# Shaping a nanobody against a bacterial GAF domain-containing protein

The nanobody covers a surface of this bacterial GAF domain-containing protein made of two helical stretches and their adjoining loops. The helices offer methionine, leucine and alanine side chains among charged neighbours, while the loops are largely acidic.

Target sequence: MTHALNLTLPLKQDRASKDMLRGLAENFANTVQPEIERALKESRIVHFARVLVIDDKYIQVITEYEGDHQEYTEFFRDKLTPVFAAIFALAEEAPDVNDTNKFWDYAKKHNVHSLGMATDGALDFSGSPAGWLFSAYDHKTVRTLQDALVHAG

Starting nanobody: EVQLVESGGGVVQPGGSLRLSCAASGFTLSKYVMSWVRQAPGKGPEWVSWILGELGLKFYADSVKGRFTISRDNSKNTLYLQMNSLRPEDTALYYCARDKQNRKEFEPEYSSQGTLVTVSS

Here is the predicted structure of the unmutated complex.
């Protein structure tokens, strides 16, 4: 099943935090992006990912990924914890990312549910039907697609 | 006990350089947002540089970009501020600080006592 994560975190609005946000944005390509890209490539379960800032009020982490929620969770806890620590430093009331329960409670609180309903039976983290995520390739896995491309070439 | 002890201040001519050090004890420096803060005579505090978490992302106030460099040595649990091309307006008391996490705004919870930097001709 393919899942849509839209983690939308409210940003701290004091002057120091806004300066840090500008610095993060200016240096993102050189410092954060390569770490995210390496981890995502290694996973072979993420189709698309992006990080956005909206009106200096929110930072969004948006991913389309597949597989078990626990497998996804364990992978990103291990591989992207330092990246989430950096993002959480800018977010309001963010916990220590190494506190597993508080990390998930915060992420679940700020996950934005998509409009509509999943057509592949996907469930969100609370076990309710997930919102709509369209797949042009019938929700085929990253591994299936990558393996097909290797054999084709 | 959390302690932050800074050193390296002094008097320098315009265009000169200084390197500030901040030795941390009682915690692992790389696990926190650490900053350098300055306070000029008669003015409020100004955050001049930050280094962020284990990724070591570095941020600077516009007033010091290109002239100041924050760094750390994790083996010595020590934070540094390399200050180049110093100007008279950089004259201030400089101190290091550790951020208090899980708050609605950036908030230091520990800071050093400060070291005076004077830039004069």
């Amino acid at each position: 099943m393919t899942h849509a994560l839209n983690l939308t975190l409210p940003l701290k609005q004091d002057r120091a935090s806004k300066d840090m946000l500008r610095g993060l944005a200016e240096n993102f390509a050189n410092t954060v992006q390569p770490e995210i890209e390496r981890a995502l490539k290694e996973s072979r379960i993420v189709h698309f990912a992006r990080v956005l800032v909206i009106d200096d009020k929110y930072i969004q982490v948006i991913t389309e990924y597949e597989g078990d929620h626990q497998e996804y969770t364990e992978f990103f806890r291990d591989k992207l914890t330092p990246v989430f620590a950096a993002i959480f430093a800018l977010a309001e009331e963010a916990p220590d990312v190494n506190d597993t329960n508080k990390f998930w409670d915060y992420a679940k609180k700020h996950n934005v549910h998509s409009l509509g309903m999943a057509t592949d039976g996907a469930l969100d983290f609370s076990g309710s039907p997930a919102g709509w995520l369209f797949s042009a390739y019938d929700h085929k896995t990253v591994r299936t697609l990558q393996d097909a491309l290797v054999h084709a070439g | 006990e959390v302690q932050l002890v800074e050193s390296g201040g002094g008097v320098v001519q315009p265009g000169g350089s200084l390197r500030l050090s901040c030795a941390a004890s009682g915690f692992t420096l790389s696990k926190y947002v650490m900053s350098w803060v300055r306070q000029a005579p008669g003015k409020g505090p100004e955050w001049v540089s930050w280094i962020l978490g284990e990724l070591g992302l570095k941020f600077y106030a516009d007033s010091v970009k290109g002239r100041f460099t924050i760094s750390r040595d994790n083996s010595k649990n020590t934070l540094y501020l390399q200050m180049n091309s110093l100007r008279p307006e950089d004259t201030a008391l400089y101190y290091c600080a550790r951020d208090k996490q899980n708050r609605k705004e950036f908030e230091p919870e520990y800071s050093s006592q400060g070291t005076l930097v004077t830039v004069s001709s």

All structures and binding outcomes here are computed, and none is measured in the laboratory. Numbering runs sequentially along each chain and follows no antibody scheme.

At the start, binder W50 and F106 lie against target A16 and M20, binder L52, L55, L57 and F59 line the helices, and binder D62 and K65 form salt bridges with target R22 and E26. Each design is compared with the baseline, the best sequence so far.

## R103A

Variant R103A gives a predicted affinity gain. Binder position 103 hydrogen-bonds to target E93 backbone to backbone, which alanine can do as well as arginine. Elsewhere, binder Q101 reaches target D96, while binder L57 leaves target V32 and the K65 salt bridge opens. The long arginine may be an unneeded burden. R103A enters the baseline.

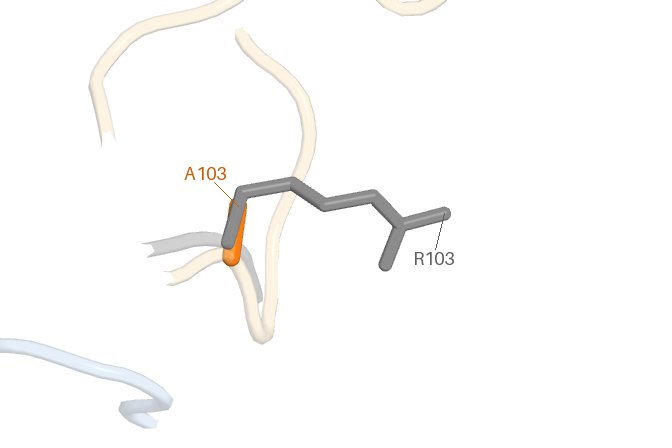
R103A, with the old side chain gray and the new one orange; target residues, blue in other close-ups, are too distant to be drawn. These views use one predicted model apiece and draw its polar contacts as dashes; the text follows the consensus of the predictions, so the two can differ.

## E105Y

Here is the call for E105Y: predicted binding is flat. Tyrosine rests against target D14 as glutamate does, and binder K104 loses touch with target E93. The ring finds no new partner, and the baseline stays.

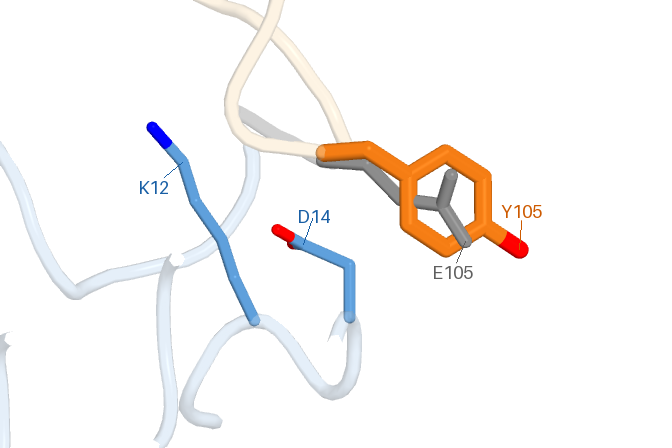
E105Y beside target K12 and D14.

## D99Y

The D99Y variant shows poorer predicted binding. Aspartate only grazes target K12 and A89, and tyrosine holds no lasting contact. Binder F106 shifts from target A16 toward K12 and S17, and binder E105 nears the like charge of target D14. The bulky ring may disturb the binder's loop, and the swap is dropped.

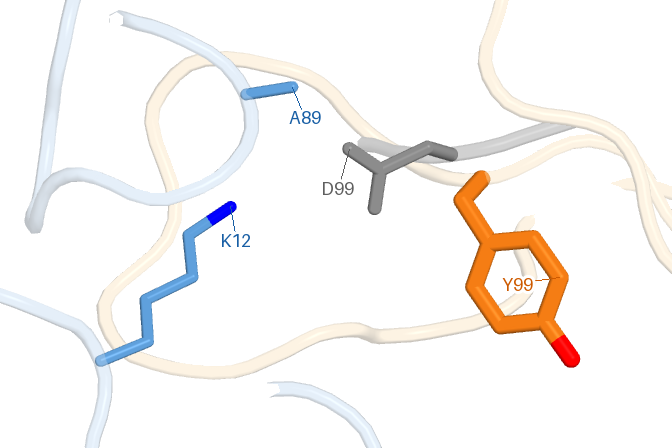
D99Y with target K12 and A89.

## L52I/F106R

Variant L52I/F106R brings a gain in predicted affinity. Isoleucine keeps leucine's contact with target A86 and adds M20 and A89. Arginine retains phenylalanine's backbone hydrogen bond to target D14 and its contact with M20, gives up A16, and hydrogen-bonds to S17 and the backbone of A89. Binder K104 also gains a salt bridge with target E92.

These additions seem to outweigh placing arginine near the positive target K12, though this design cannot apportion the credit. Both swaps join the baseline.

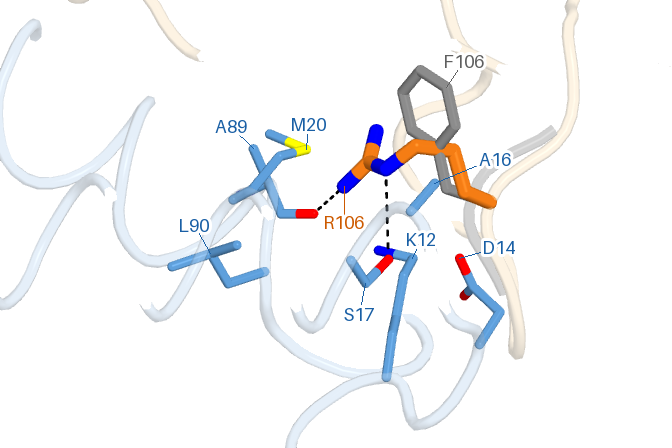
F106R among target K12, D14, S17, M20 and A89.

## E105R

For E105R, the call is unchanged predicted binding. Either side chain lies against target D14. Reversing the charge might be expected to attract that aspartate, but no salt bridge appears, and the baseline keeps glutamate.

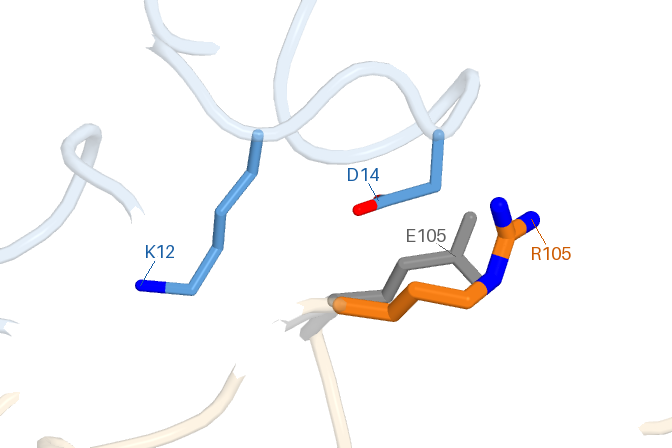
E105R beside target K12 and D14.

## Q101P

The Q101P variant shows about the same modelled binding. Glutamine touches target F88 and P95 and hydrogen-bonds to the F88 backbone, whereas proline meets D96 instead. A new backbone hydrogen bond between binder K31 and target N98 may help offset the loss. The baseline stands.

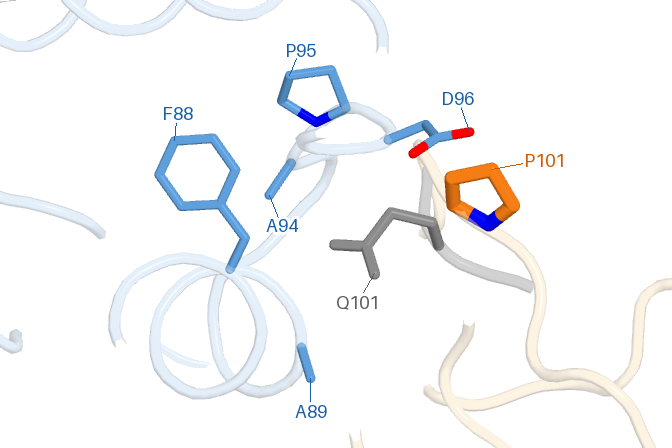
Q101P near target F88, P95 and D96.

## E105D

Variant E105D leaves predicted affinity level. The shorter acid still touches target D14 and brings the two negative charges close, at no evident cost. Position 105 appears indifferent to charge, and the swap is not kept.

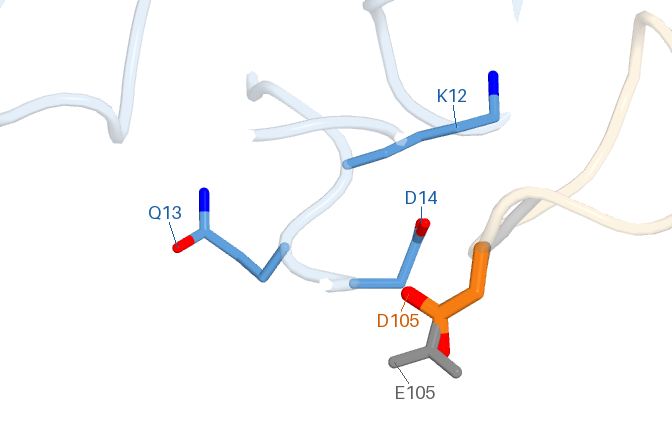
E105D with target K12, Q13 and D14.

## I52Y

Here is the call for I52Y: predicted binding is down. Tyrosine keeps target M20 and A86 but loses A89. A large ring with a hydroxyl probably fits this methionine and alanine patch less well than a compact aliphatic group. Isoleucine stays.

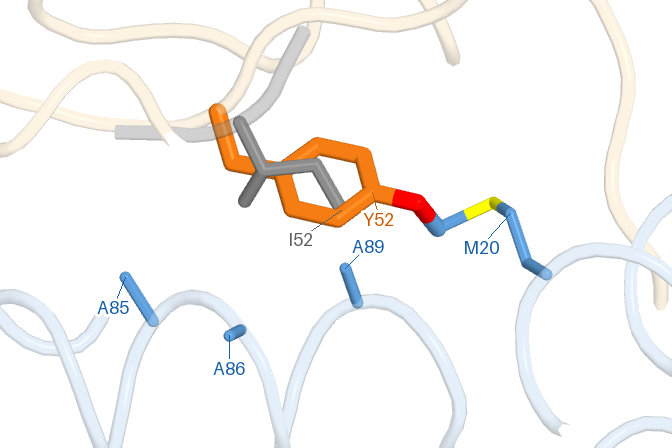
I52Y against target M20, A85, A86 and A89.

## N102W/K104L

The N102W/K104L variant shows far poorer predicted binding. Position 102 trades contact with target E93 for a backbone hydrogen bond with A94. Leucine at 104 still touches target E92 but cannot form lysine's salt bridge. Hydrophobic side chains plausibly suit this acidic loop badly, although neither swap can be blamed alone. Both are discarded.

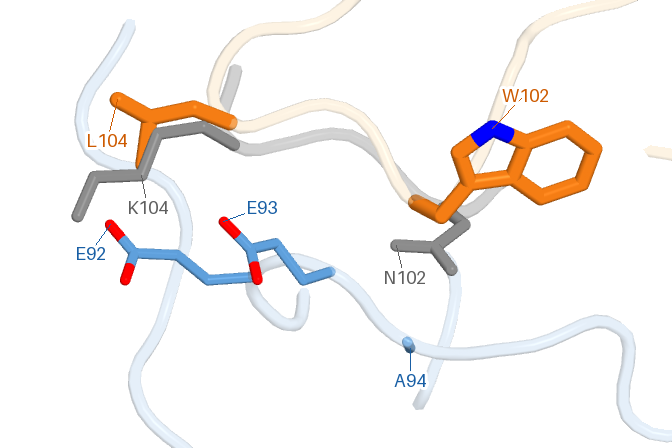
N102W/K104L along target E92, E93 and A94.

## I52E/A103R

Variant I52E/A103R suffers a large loss of predicted affinity. Glutamate leaves target M20, A86 and A89 for P82 and A85, and binder W50 slips off target A16 and D19. Arginine keeps the backbone bond to target E93. A charge on a nonpolar patch and renewed bulk at 103 may both contribute. The baseline is unchanged.

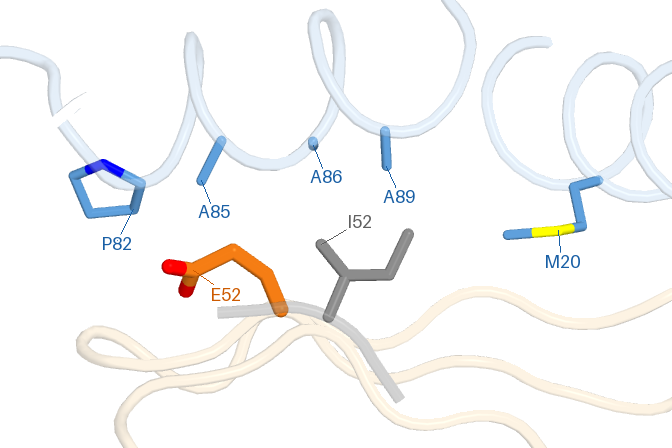
I52E with target M20, P82, A85, A86 and A89.

## V33D/Q101P

For V33D/Q101P, the call is sharply lower predicted binding. Position 33 only brushes target A89, before and after. Proline loses the hydrogen bond to target F88, and binder R106 loses its bond to target S17.

Since Q101P alone is neutral on this baseline, suspicion falls on V33D or the combination, perhaps because the new charge has no partner. Neither swap is kept.

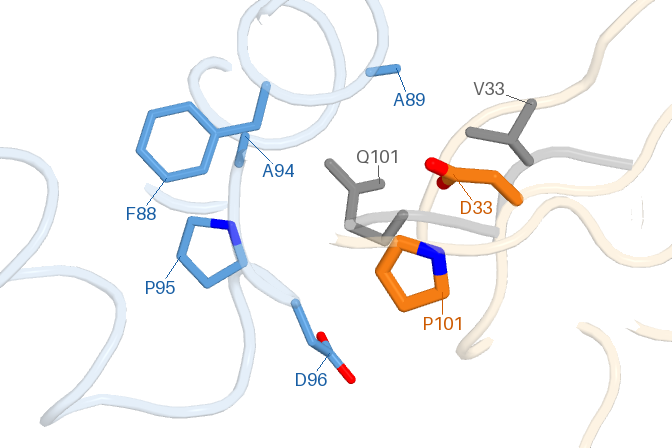
V33D/Q101P near target F88, A89, A94, P95 and D96.

## Q101F

The Q101F variant shows essentially unchanged predicted binding. Phenylalanine gives up the hydrogen bond to target F88 and lies across P95 and D96. Ring contact may compensate for the missing bond, but the baseline retains glutamine.

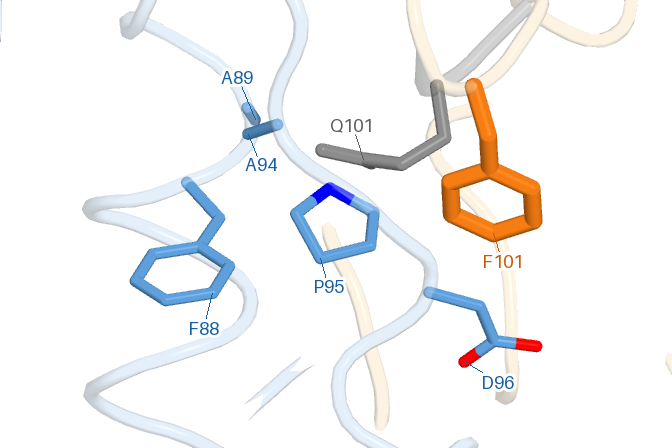
Q101F near target F88, P95 and D96.

## A103Q

Variant A103Q gives a predicted affinity loss. The backbone bond to target E93 survives, but neighbouring binder K104 loses its salt bridge with target E92. Alanine now outperforms both glutamine and arginine, suggesting that a small side chain lets this loop settle better. Alanine stays.

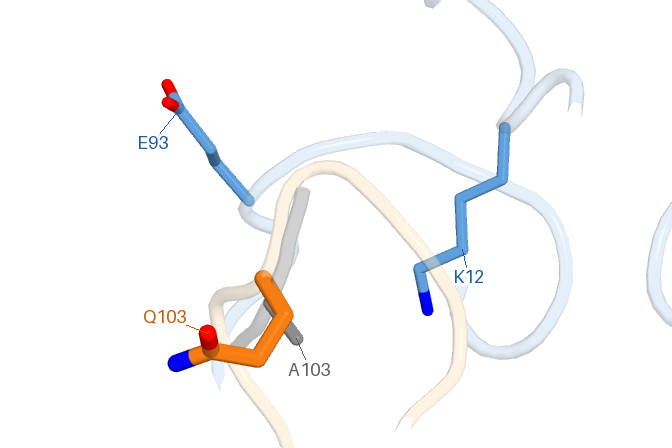
A103Q with target K12 and E93.

## F59L

Here is the call for F59L: predicted binding is up. Leucine keeps contact with target M20 and G23 and releases L24. The smaller group may sit more comfortably on the helix, but no new contact explains the gain. F59L joins the baseline.

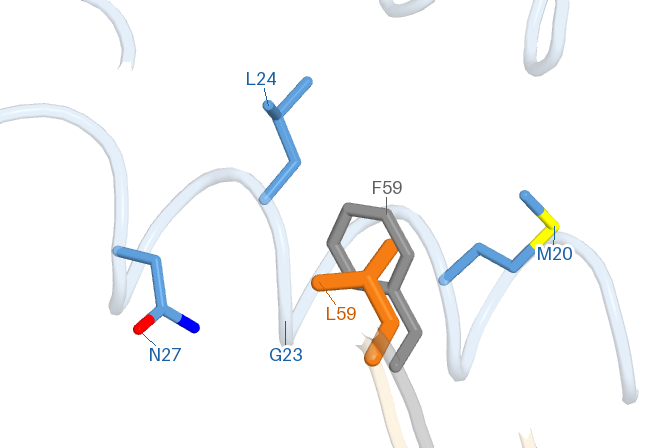
F59L against target M20, G23, L24 and N27.

## R106F

The R106F variant shows poorer modelled binding. Phenylalanine regains target A16 but cannot make arginine's hydrogen bonds to S17 and A89. Binder I52 also loses target M20, and binder Q101 loses target F88 and P95. This reversal isolates position 106 and suggests that its polar bonds are worth the nearness of target K12. Arginine stays.

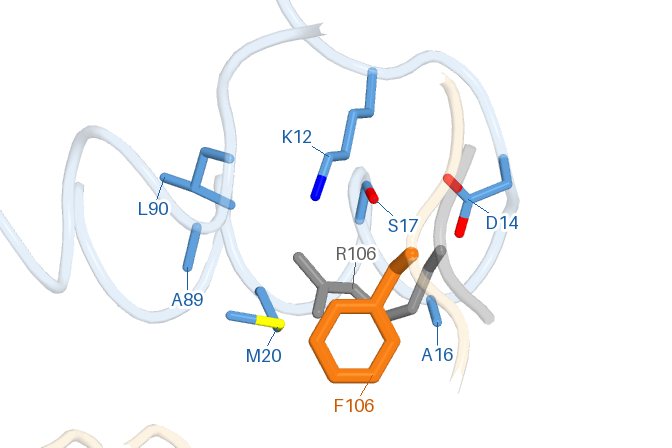
R106F among target K12, A16, S17, M20 and A89.

## L57P/N102I

Variant L57P/N102I loses predicted affinity. Proline keeps target T31 and adds L24, isoleucine keeps target E93 and adds P95, and binder E54 parts from target P82. The contacts do not readily explain the loss. Proline may strain the backbone, or isoleucine may suit the acidic loop poorly. Both are set aside.

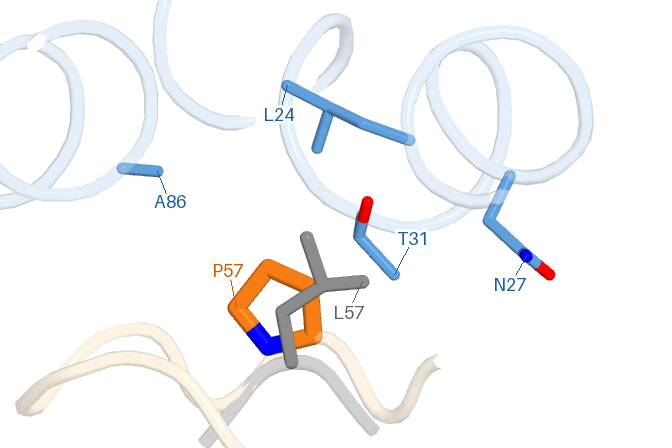
L57P with target L24, N27, T31 and A86.

## I52L/Q101P

For I52L/Q101P, the call is flat predicted binding. Leucine holds target A86 but loses M20, while proline holds target P95 but loses the hydrogen bonds to the F88 and A94 backbones. As Q101P is also neutral on an earlier baseline, leucine and isoleucine seem nearly interchangeable at 52. The baseline stands.

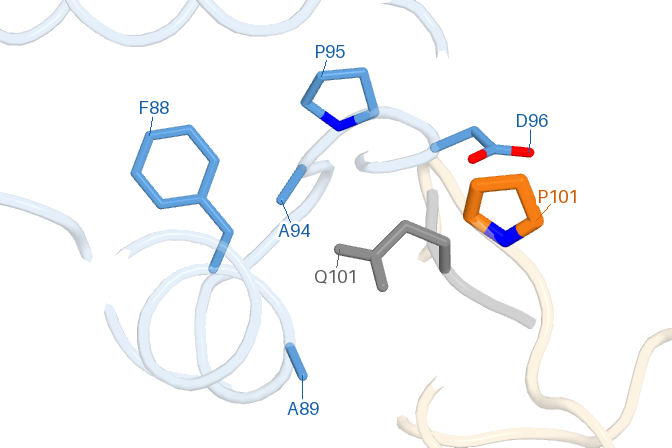
Q101P near target F88, A94 and P95.

## What this target wants from a binder

The best design is L52I/F59L/R103A/F106R. It is predicted to bind far better than the start, and its interface is modelled with confidence.

Final nanobody: EVQLVESGGGVVQPGGSLRLSCAASGFTLSKYVMSWVRQAPGKGPEWVSWIIGELGLKLYADSVKGRFTISRDNSKNTLYLQMNSLRPEDTALYYCARDKQNAKEREPEYSSQGTLVTVSS

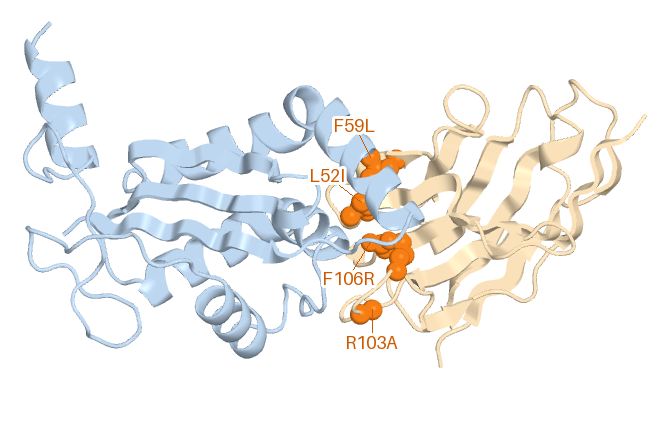
The final complex, with the target pale blue, the binder pale orange and the side chains of L52I/F59L/R103A/F106R as orange spheres.

Over the helices, the predictions favor a hydrophobic centre in which binder W50, I52 and L59 gather around target M20. Position 52 suits isoleucine or leucine, and 59 does better with leucine than phenylalanine. Binder D62 and K65 add salt bridges to target R22 and E26, though no swap tests them directly.

Toward the loops, the predictions favor arginine at binder 106 to link target S17 and A89, a small residue at 103 where the backbone meets target E93, and probably lysine at 104 facing target E92. Binder positions 101 and 105 accept varied single swaps without improving.

The swaps to avoid, by these predictions, are tyrosine at 52 or 99, longer side chains at 103 and phenylalanine at 106. Acids at 33 or 52, hydrophobic groups at 102 or 104 and proline at 57 also warrant caution, although that evidence comes only from paired swaps.